# Reading the interface of a minibinder against a GYD domain-containing protein

The target is a bacterial GYD domain-containing protein.

Target sequence: MNTYVALLNFTQQGLTNMHESPHRASAFRAAAKKSGCKVQHLLWTMGAHDGVIVFQAKEDAAATGLMMSLSALGNVHTSTMRAFDAAEFTALVEKAPKM

Starting minibinder: SNAHLDELKGVFDKEMDAFIEEAAKNKVPDNLLPFALAGFVEKSKAYKELSKKWAKGKEFKSAREAEDAMVKLFEKILMEIDFDKVEKKVKAAA

Predicted complex (target, then binder):
Amino acid sequence: MNTYVALLNFTQQGLTNMHESPHRASAFRAAAKKSGCKVQHLLWTMGAHDGVIVFQAKEDAAATGLMMSLSALGNVHTSTMRAFDAAEFTALVEKAPKM
Amino acid sequence: SNAHLDELKGVFDKEMDAFIEEAAKNKVPDNLLPFALAGFVEKSKAYKELSKKWAKGKEFKSAREAEDAMVKLFEKILMEIDFDKVEKKVKAAA
Repeated sequence: MNTYVALLNFTQQGLTNMHESPHRASAFRAAAKKSGCKVQHLLWTMGAHDGVIVFQAKEDAAATGLMMSLSALGNVHTSTMRAFDAAEFTALVEKAPKM
Repeated sequence: SNAHLDELKGVFDKEMDAFIEEAAKNKVPDNLLPFALAGFVEKSKAYKELSKKWAKGKEFKSAREAEDAMVKLFEKILMEIDFDKVEKKVKAAA
């Protein structure tokens, strides 16, 4: 399972309907489970972003598909990145070309 | 009462049948169907009456605790729906 971090910002539609955001998060958790994804953290944030989702998916296509489906609803823009824990990062360093 | 619960189940089943027909007519993509279904449940008359009755049987320390509990109930109901069966019915109605 790969780990992903999505940074979210409300669209104008999302801001107008902000009171619905907790129910929309529940809908996302249900869609994620249906897609074989695992939501680890889902939080509303202050500052440059309005929310963050840390989730796992089997592969990039599943993660991207889930996030594209969320974005298509028009309430948030997302910026999604692949994330690595310490063990995964160490393994990546060991695989890097040695110069 | 049992009669009221049976009435709500009947209302929900009719609402679900209408949702399935509309989703098929509008050709809702499979990847968006879980989100469309969640929107349907949130607006369902049967769900609203059930959630109101469920909340009356509870004591909450604050409005925030009540809202959190209502969101968790909504999520629980969504997780119990057989999305694959709904998807199959939408495809059959298309």

Every structure and every effect on binding described here is a computational prediction, not a measurement.

## Round 1

In binder helix 2, P34 rests against the target's A31 and K34, and A38 against its A27. What follows from swapping P34->Y and A38->W together?

Predicted binding is greatly reduced, and the variant has no reliable placement on the target. Two large rings probably crowd a close fit against small alanines, though either swap could be responsible.

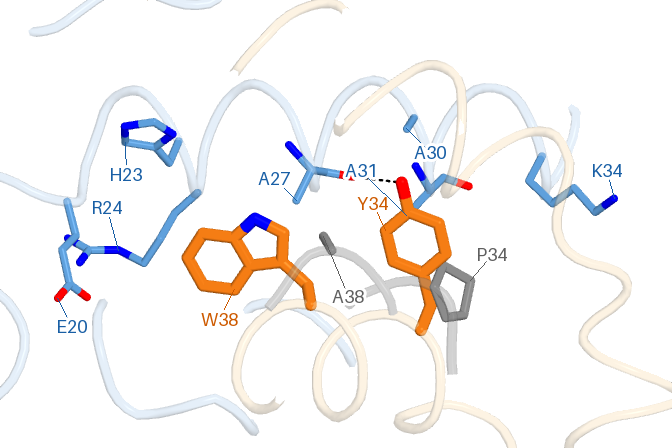
P34->Y and A38->W near target A27, A30, A31 and K34, with old side chains gray, new ones orange and target residues blue. In every panel, a dashed line is a polar contact in that particular model; the text follows the consensus of the predictions, so the two can differ.

## Round 2

F83, in binder helix 5, lies against target A30 and K34. How does F83->E fare beside that lysine?

It is far inferior to the incumbent by the score, and no dependable complex emerges. Glutamate could pair with lysine, but the position seems to need a nonpolar surface covering A30 and the hydrocarbon stem of K34.

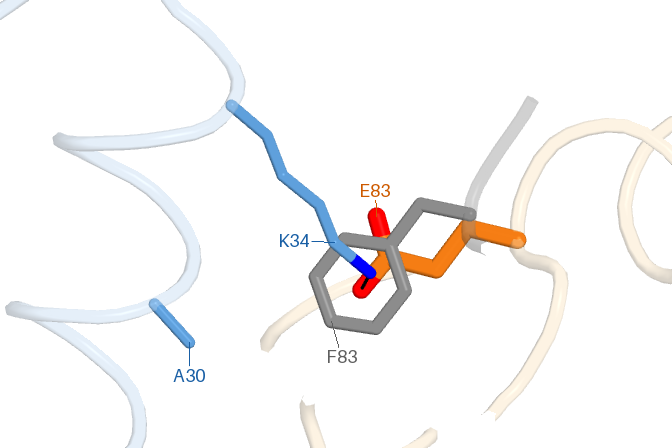
F83->E beside target A30 and K34.

## Round 3

E75, in binder helix 4, touches target S26 and R29, with a hydrogen bond to the serine and a salt bridge to the arginine. What does E75->H do?

Predicted binding is essentially unchanged, so the incumbent stays. H75 still touches both residues but makes neither polar link, and several contacts shift elsewhere. Glutamate's links may bring little net benefit, perhaps because holding a long, flexible side chain still has a cost.

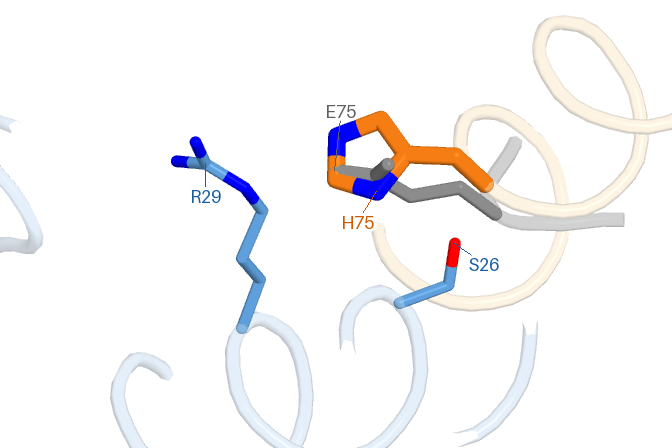
E75->H beside target S26 and R29.

## Round 4

Binder P34 meets target A31 and K34, while L78, in binder helix 4, covers target S26 and A30. How do the nonpolar swaps P34->I and L78->M compare with the incumbent?

The modelled interface deteriorates. I34 sits against target A30 and A31, and M78 only grazes A30. Binder E42 gains a hydrogen bond to target H23, but binder F35 leaves target L70 and binder D84 loses its salt bridge to target K34. Shape appears to matter as well as hydrophobicity, although the two swaps cannot be separated.

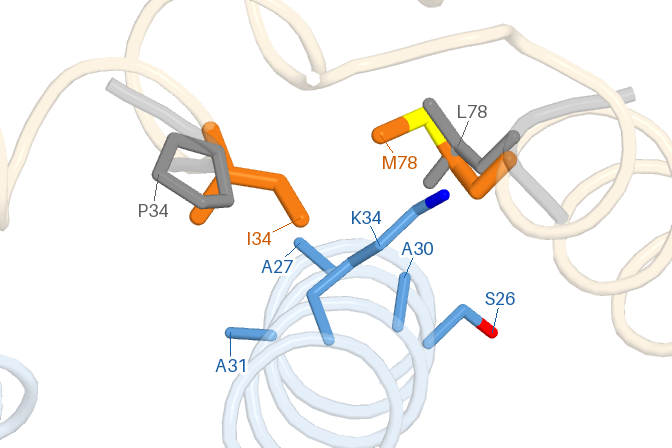
P34->I and L78->M near target S26, A30, A31 and K34.

## Round 5

Along binder helix 4, F74 contacts target H23 and S26, and M79 contacts target R29, A30 and K33. What happens with F74->T and M79->R?

The modelled interaction gets much weaker, leaving the binder's position uncertain. Threonine offers far less surface than a phenyl ring, and arginine brings positive charge toward two basic target residues. Either could explain the loss.

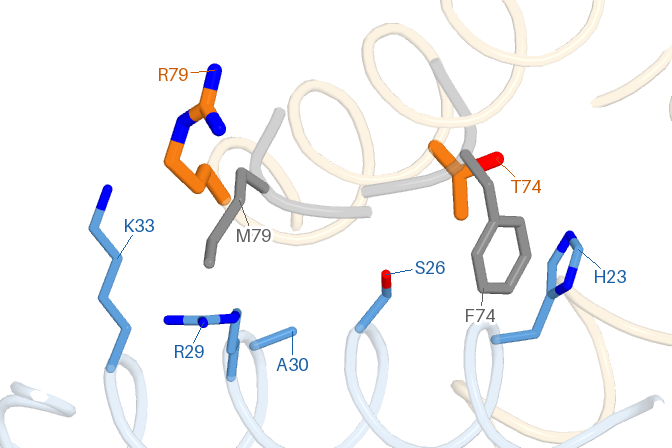
F74->T and M79->R overlaid on the earlier design's pose, near target H23, S26, R29 and K33.

## Round 6

Binder F83 leans on target A30 and K34, and its helix 5 neighbour E87 forms a salt bridge with that lysine. What is the effect of F83->W with E87->F?

Predicted binding is reduced. W83 keeps both partners, but F87 finds no lasting contact. Binder F35 loses target A27 and L70, and binder M79 loses target R29, although binder N31 adds a backbone hydrogen bond to target S69. The missing charge pair or the bulkier ring at 83 may be the cause.

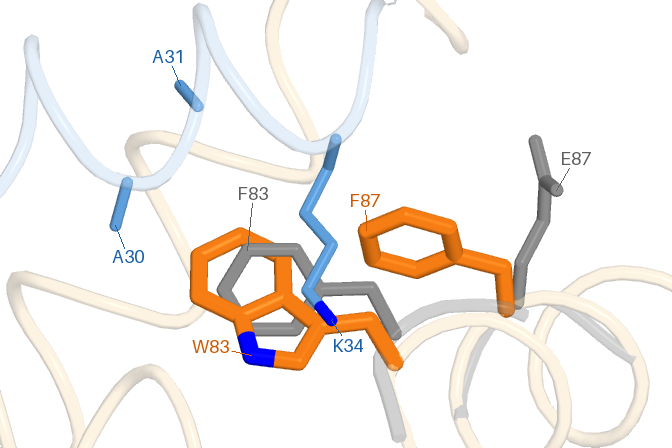
F83->W and E87->F near target A30, A31 and K34.

## Round 7

L32, in binder helix 2, touches target S69, and binder M79 spans target R29, A30 and K33. Where do L32->A and M79->R leave the design?

By the score it is far inferior, and its contacts cannot be read with confidence. This second setback involving R79 fits repulsion from target R29 and K33, but trimming the leucine could also contribute.

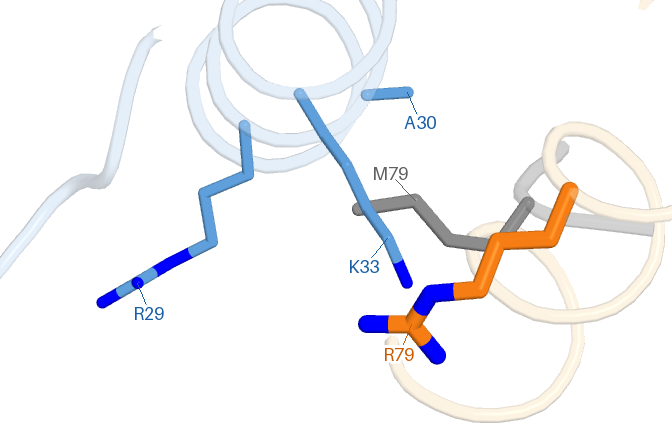
M79->R beside target R29, A30 and K33.

## Round 8

Binder E75 lies against target S26 and R29, hydrogen-bonding to one and pairing its charge with the other. What comes of E75->D, which shortens the side chain by one carbon?

The modelled interaction gets much stronger, and this variant becomes the incumbent. D75 keeps the hydrogen bond, the salt bridge and the packing against S26, but no longer lies along R29. The shorter acid plausibly makes the same links with less flexibility to lose.

The binder also resettles. Its P34 reaches target A30, and its E42 hydrogen-bonds to target H23 while nearing the like charge of target E20. Binder F35, A38 and F74 ease away from target S69, A27 and S26, respectively.

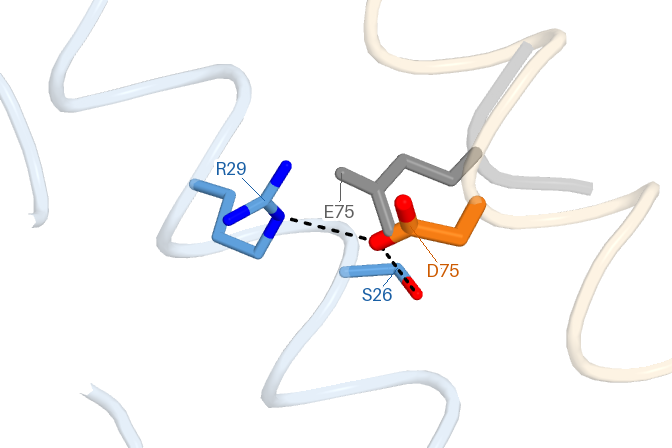
E75->D beside target S26 and R29.

## Round 9

In the incumbent, which now carries D75, binder F74 rests on target H23. How does F74->L affect the interface?

The modelled interface deteriorates sharply, with no trustworthy arrangement of the two proteins. Leucine is also hydrophobic, so this lone swap suggests that the reach or flat face of the ring is what suits the histidine.

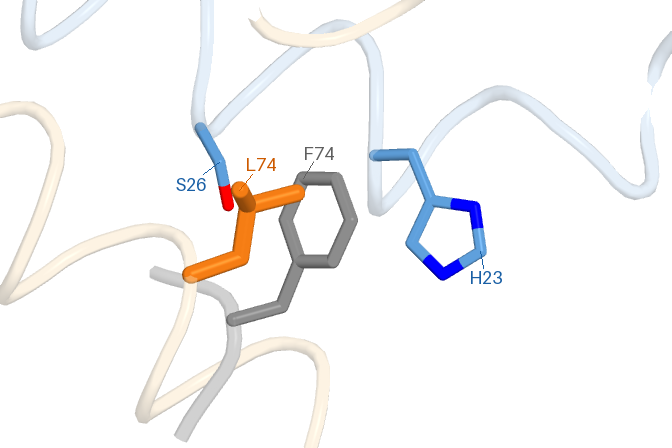
F74->L beside target H23 and S26.

## Round 10

In binder helix 2, D30 just brushes target K34, while P34 fits against target A30 and A31. What results from D30->L and P34->D?

Predicted binding is heavily reduced, and no clear binding mode is found. Aspartate at 34 would face alanine methyl groups that cannot compensate for burying a charge. That is a likely cost, though the swap at binder position 30 may add its own.

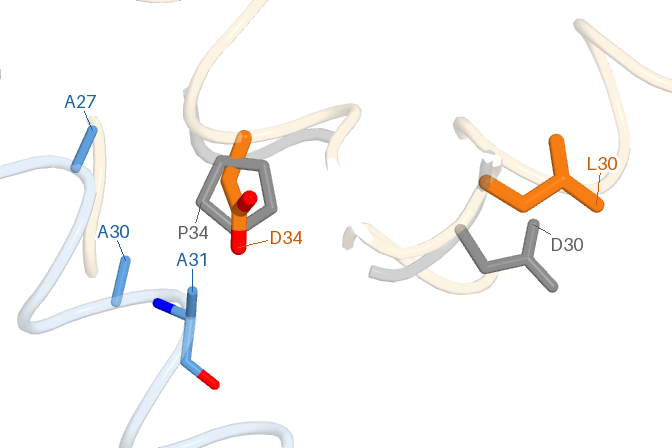
P34->D and D30->L, shown with target A27, A30 and A31.

## Round 11

Binder F35 nestles among target A27, F28, A31, L70 and L73. Farther along helix 2, binder K43 skims target E20. How do F35->M and K43->H turn out?

The pair is far inferior by the score, and the docking becomes uncertain. Flexible methionine may fill this hydrophobic patch less well than a rigid ring. Losing a positive charge near target E20 could matter too.

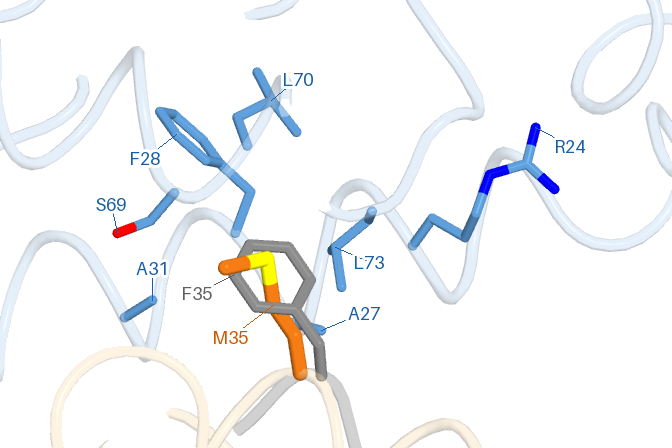
F35->M among target A27, F28, A31, L70 and L73.

## Round 12

On binder helix 2, N31 hydrogen-bonds to target S69, and A38 makes only faint contact with target H23 and A27. What do N31->V and A38->S bring?

They make the modelled interaction much weaker, with no convincing bound structure. Valine's side chain cannot form the hydrogen bond, and serine adds a hydroxyl that may lack a partner. Their separate effects are unknown.

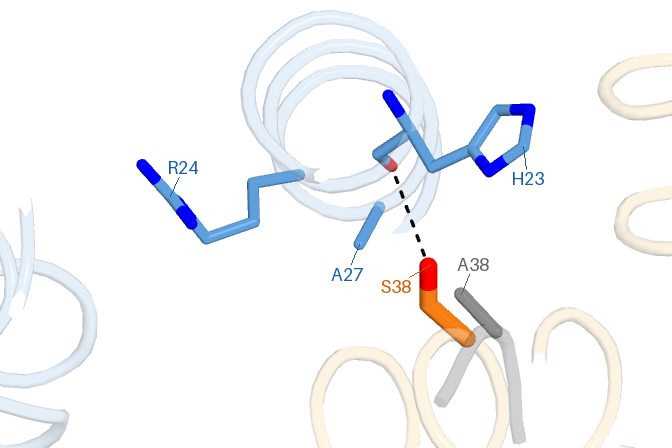
A38->S near target H23, R24 and A27.

## Round 13

Binder F35 occupies the patch formed by target A27, F28, A31, L70 and L73, while binder G39, one turn along, has no persistent target contact. What is the outcome of F35->Y with G39->S?

Predicted binding is improved, and both swaps join D75 in the incumbent. Y35 retains the patch except for L70, S39 still makes no regular contact, and binder L78 gains contact with target A30. Tyrosine preserves the aromatic ring, and replacing glycine may steady the helix, but the contacts do not reveal which swap helps.

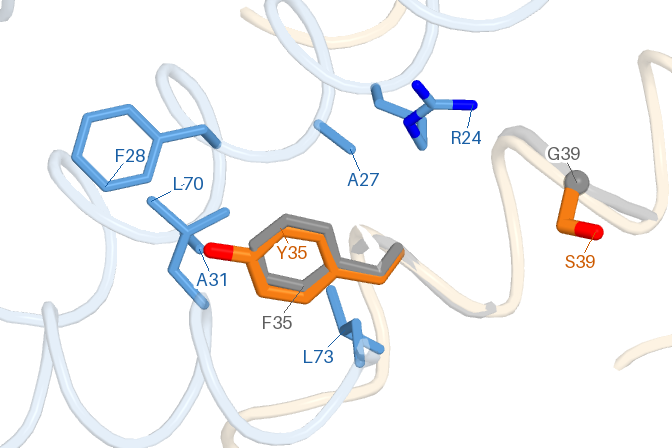
F35->Y and G39->S, shown with target A27, F28, A31, L70 and L73.

## Round 14

E42, in binder helix 2, touches target E20 and H23, hydrogen-bonding to the histidine while sitting near the glutamate's like charge. Binder M79 contacts target R29, A30 and K33, with a backbone hydrogen bond to K33. How does the design respond to E42->L and M79->F?

The modelled interface improves, and both swaps are carried forward. L42 keeps both neighbours, shedding the hydrogen bond along with the charge conflict. F79 loses A30 but keeps R29, K33 and the backbone bond. Relief of repulsion, a ring lying against long basic side chains, or both may account for the gain.

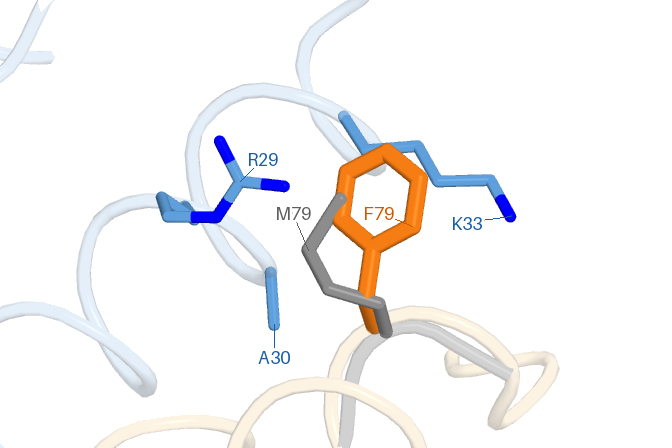
M79->F beside target R29, A30 and K33.

## Round 15

E67, in binder helix 4, has no stable partner on the target, whereas D84, in binder helix 5, forms a salt bridge with target K34. What happens after E67->I and D84->A?

Predicted binding is sharply reduced. Neither new residue engages the target consistently. Binder P34, A38 and F79 pick up contacts with target K34, A27 and A30, respectively, but binder Y47 loses a hydrogen bond to target H23, and binder D75 and L78 lose packing against target S26 and A27. Removing the salt bridge is the most direct explanation, though it is not tested alone.

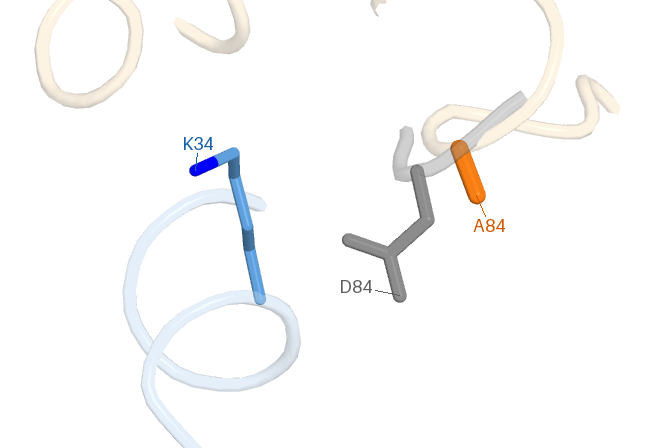
D84->A beside target K34.

## Round 16

Binder F74 lies against target H23 and S26 in the incumbent, and binder E67 makes no lasting contact. How do E67->Q and F74->S fare?

The variant is far inferior by the score and cannot be placed reliably. Loss of the ring is the likelier cause, since leucine alone at this position is also very costly and the threonine variant fits the same pattern.

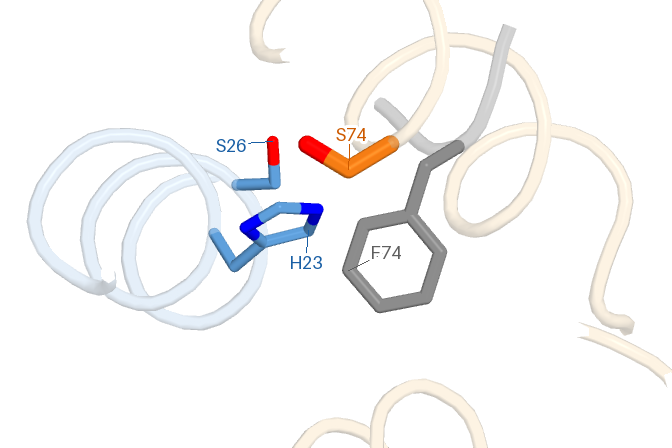
F74->S overlaid on the earlier design's pose, beside target H23 and S26.

## Round 17

V71, in binder helix 4, lightly touches target P22 and H23, and binder F83 covers target A30 and K34. What do V71->T and F83->N do?

The modelled interface deteriorates greatly. T71 keeps the same glancing contacts, while N83 holds K34 but loses A30. Binder P34 gains contact with target K34, yet binder D84 loses its salt bridge there. In line with round 2, a polar residue at 83 seems poorly suited, although the threonine may share the blame.

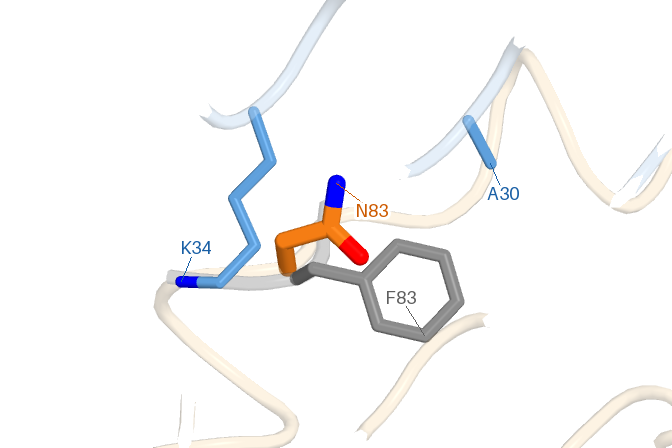
F83->N beside target A30 and K34.

## What the predictions favor

The best design carries F35->Y, G39->S, E42->L, E75->D and M79->F. It is far superior to the start by the score, and its interface is predicted with confidence.

Final sequence: SNAHLDELKGVFDKEMDAFIEEAAKNKVPDNLLPYALASFVLKSKAYKELSKKWAKGKEFKSAREAEDAMVKLFDKILFEIDFDKVEKKVKAAA

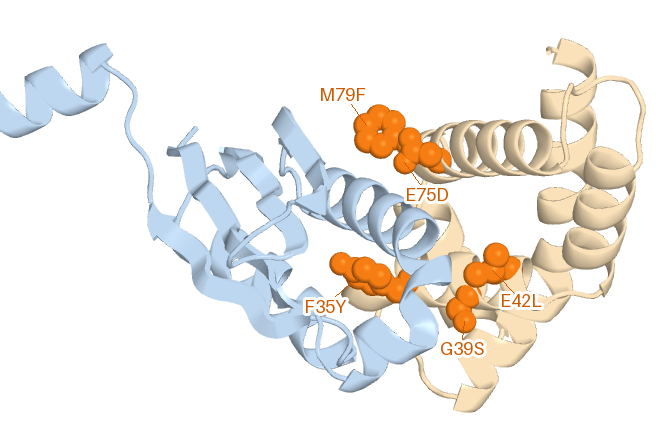
The whole final complex, with the target pale blue, the binder pale orange and side chains that differ from the start as orange spheres.

The predictions favor a binder that covers the target's alanine-rich helical face with well-fitted nonpolar side chains. Aromatic rings appear to carry much of the interface: phenylalanine or tyrosine at binder position 35 against target A27, F28, A31 and L73, binder F74 against target H23 and S26, and binder F83 against target A30 and K34. Single swaps support F74 and F83 directly. Binder P34 and L78 complete the packing, and the paired swaps favor S39 with Y35, and L42 with F79.

Around this core, the clearest preference is a short acid at binder position 75, linking target S26 and R29. The favored design also keeps binder D84 and E87 paired with target K34, along with hydrogen bonds from binder N31 to target S69 and from binder Y47 to target H23.

The predictions argue against giving up the rings at binder positions 74 and 83. With less certainty, because the swaps come in pairs, they also discourage replacing P34 or N31, adding bulk at 38, using methionine at 35 or 78, placing a positive charge at 79, and removing the acids that hold target K34.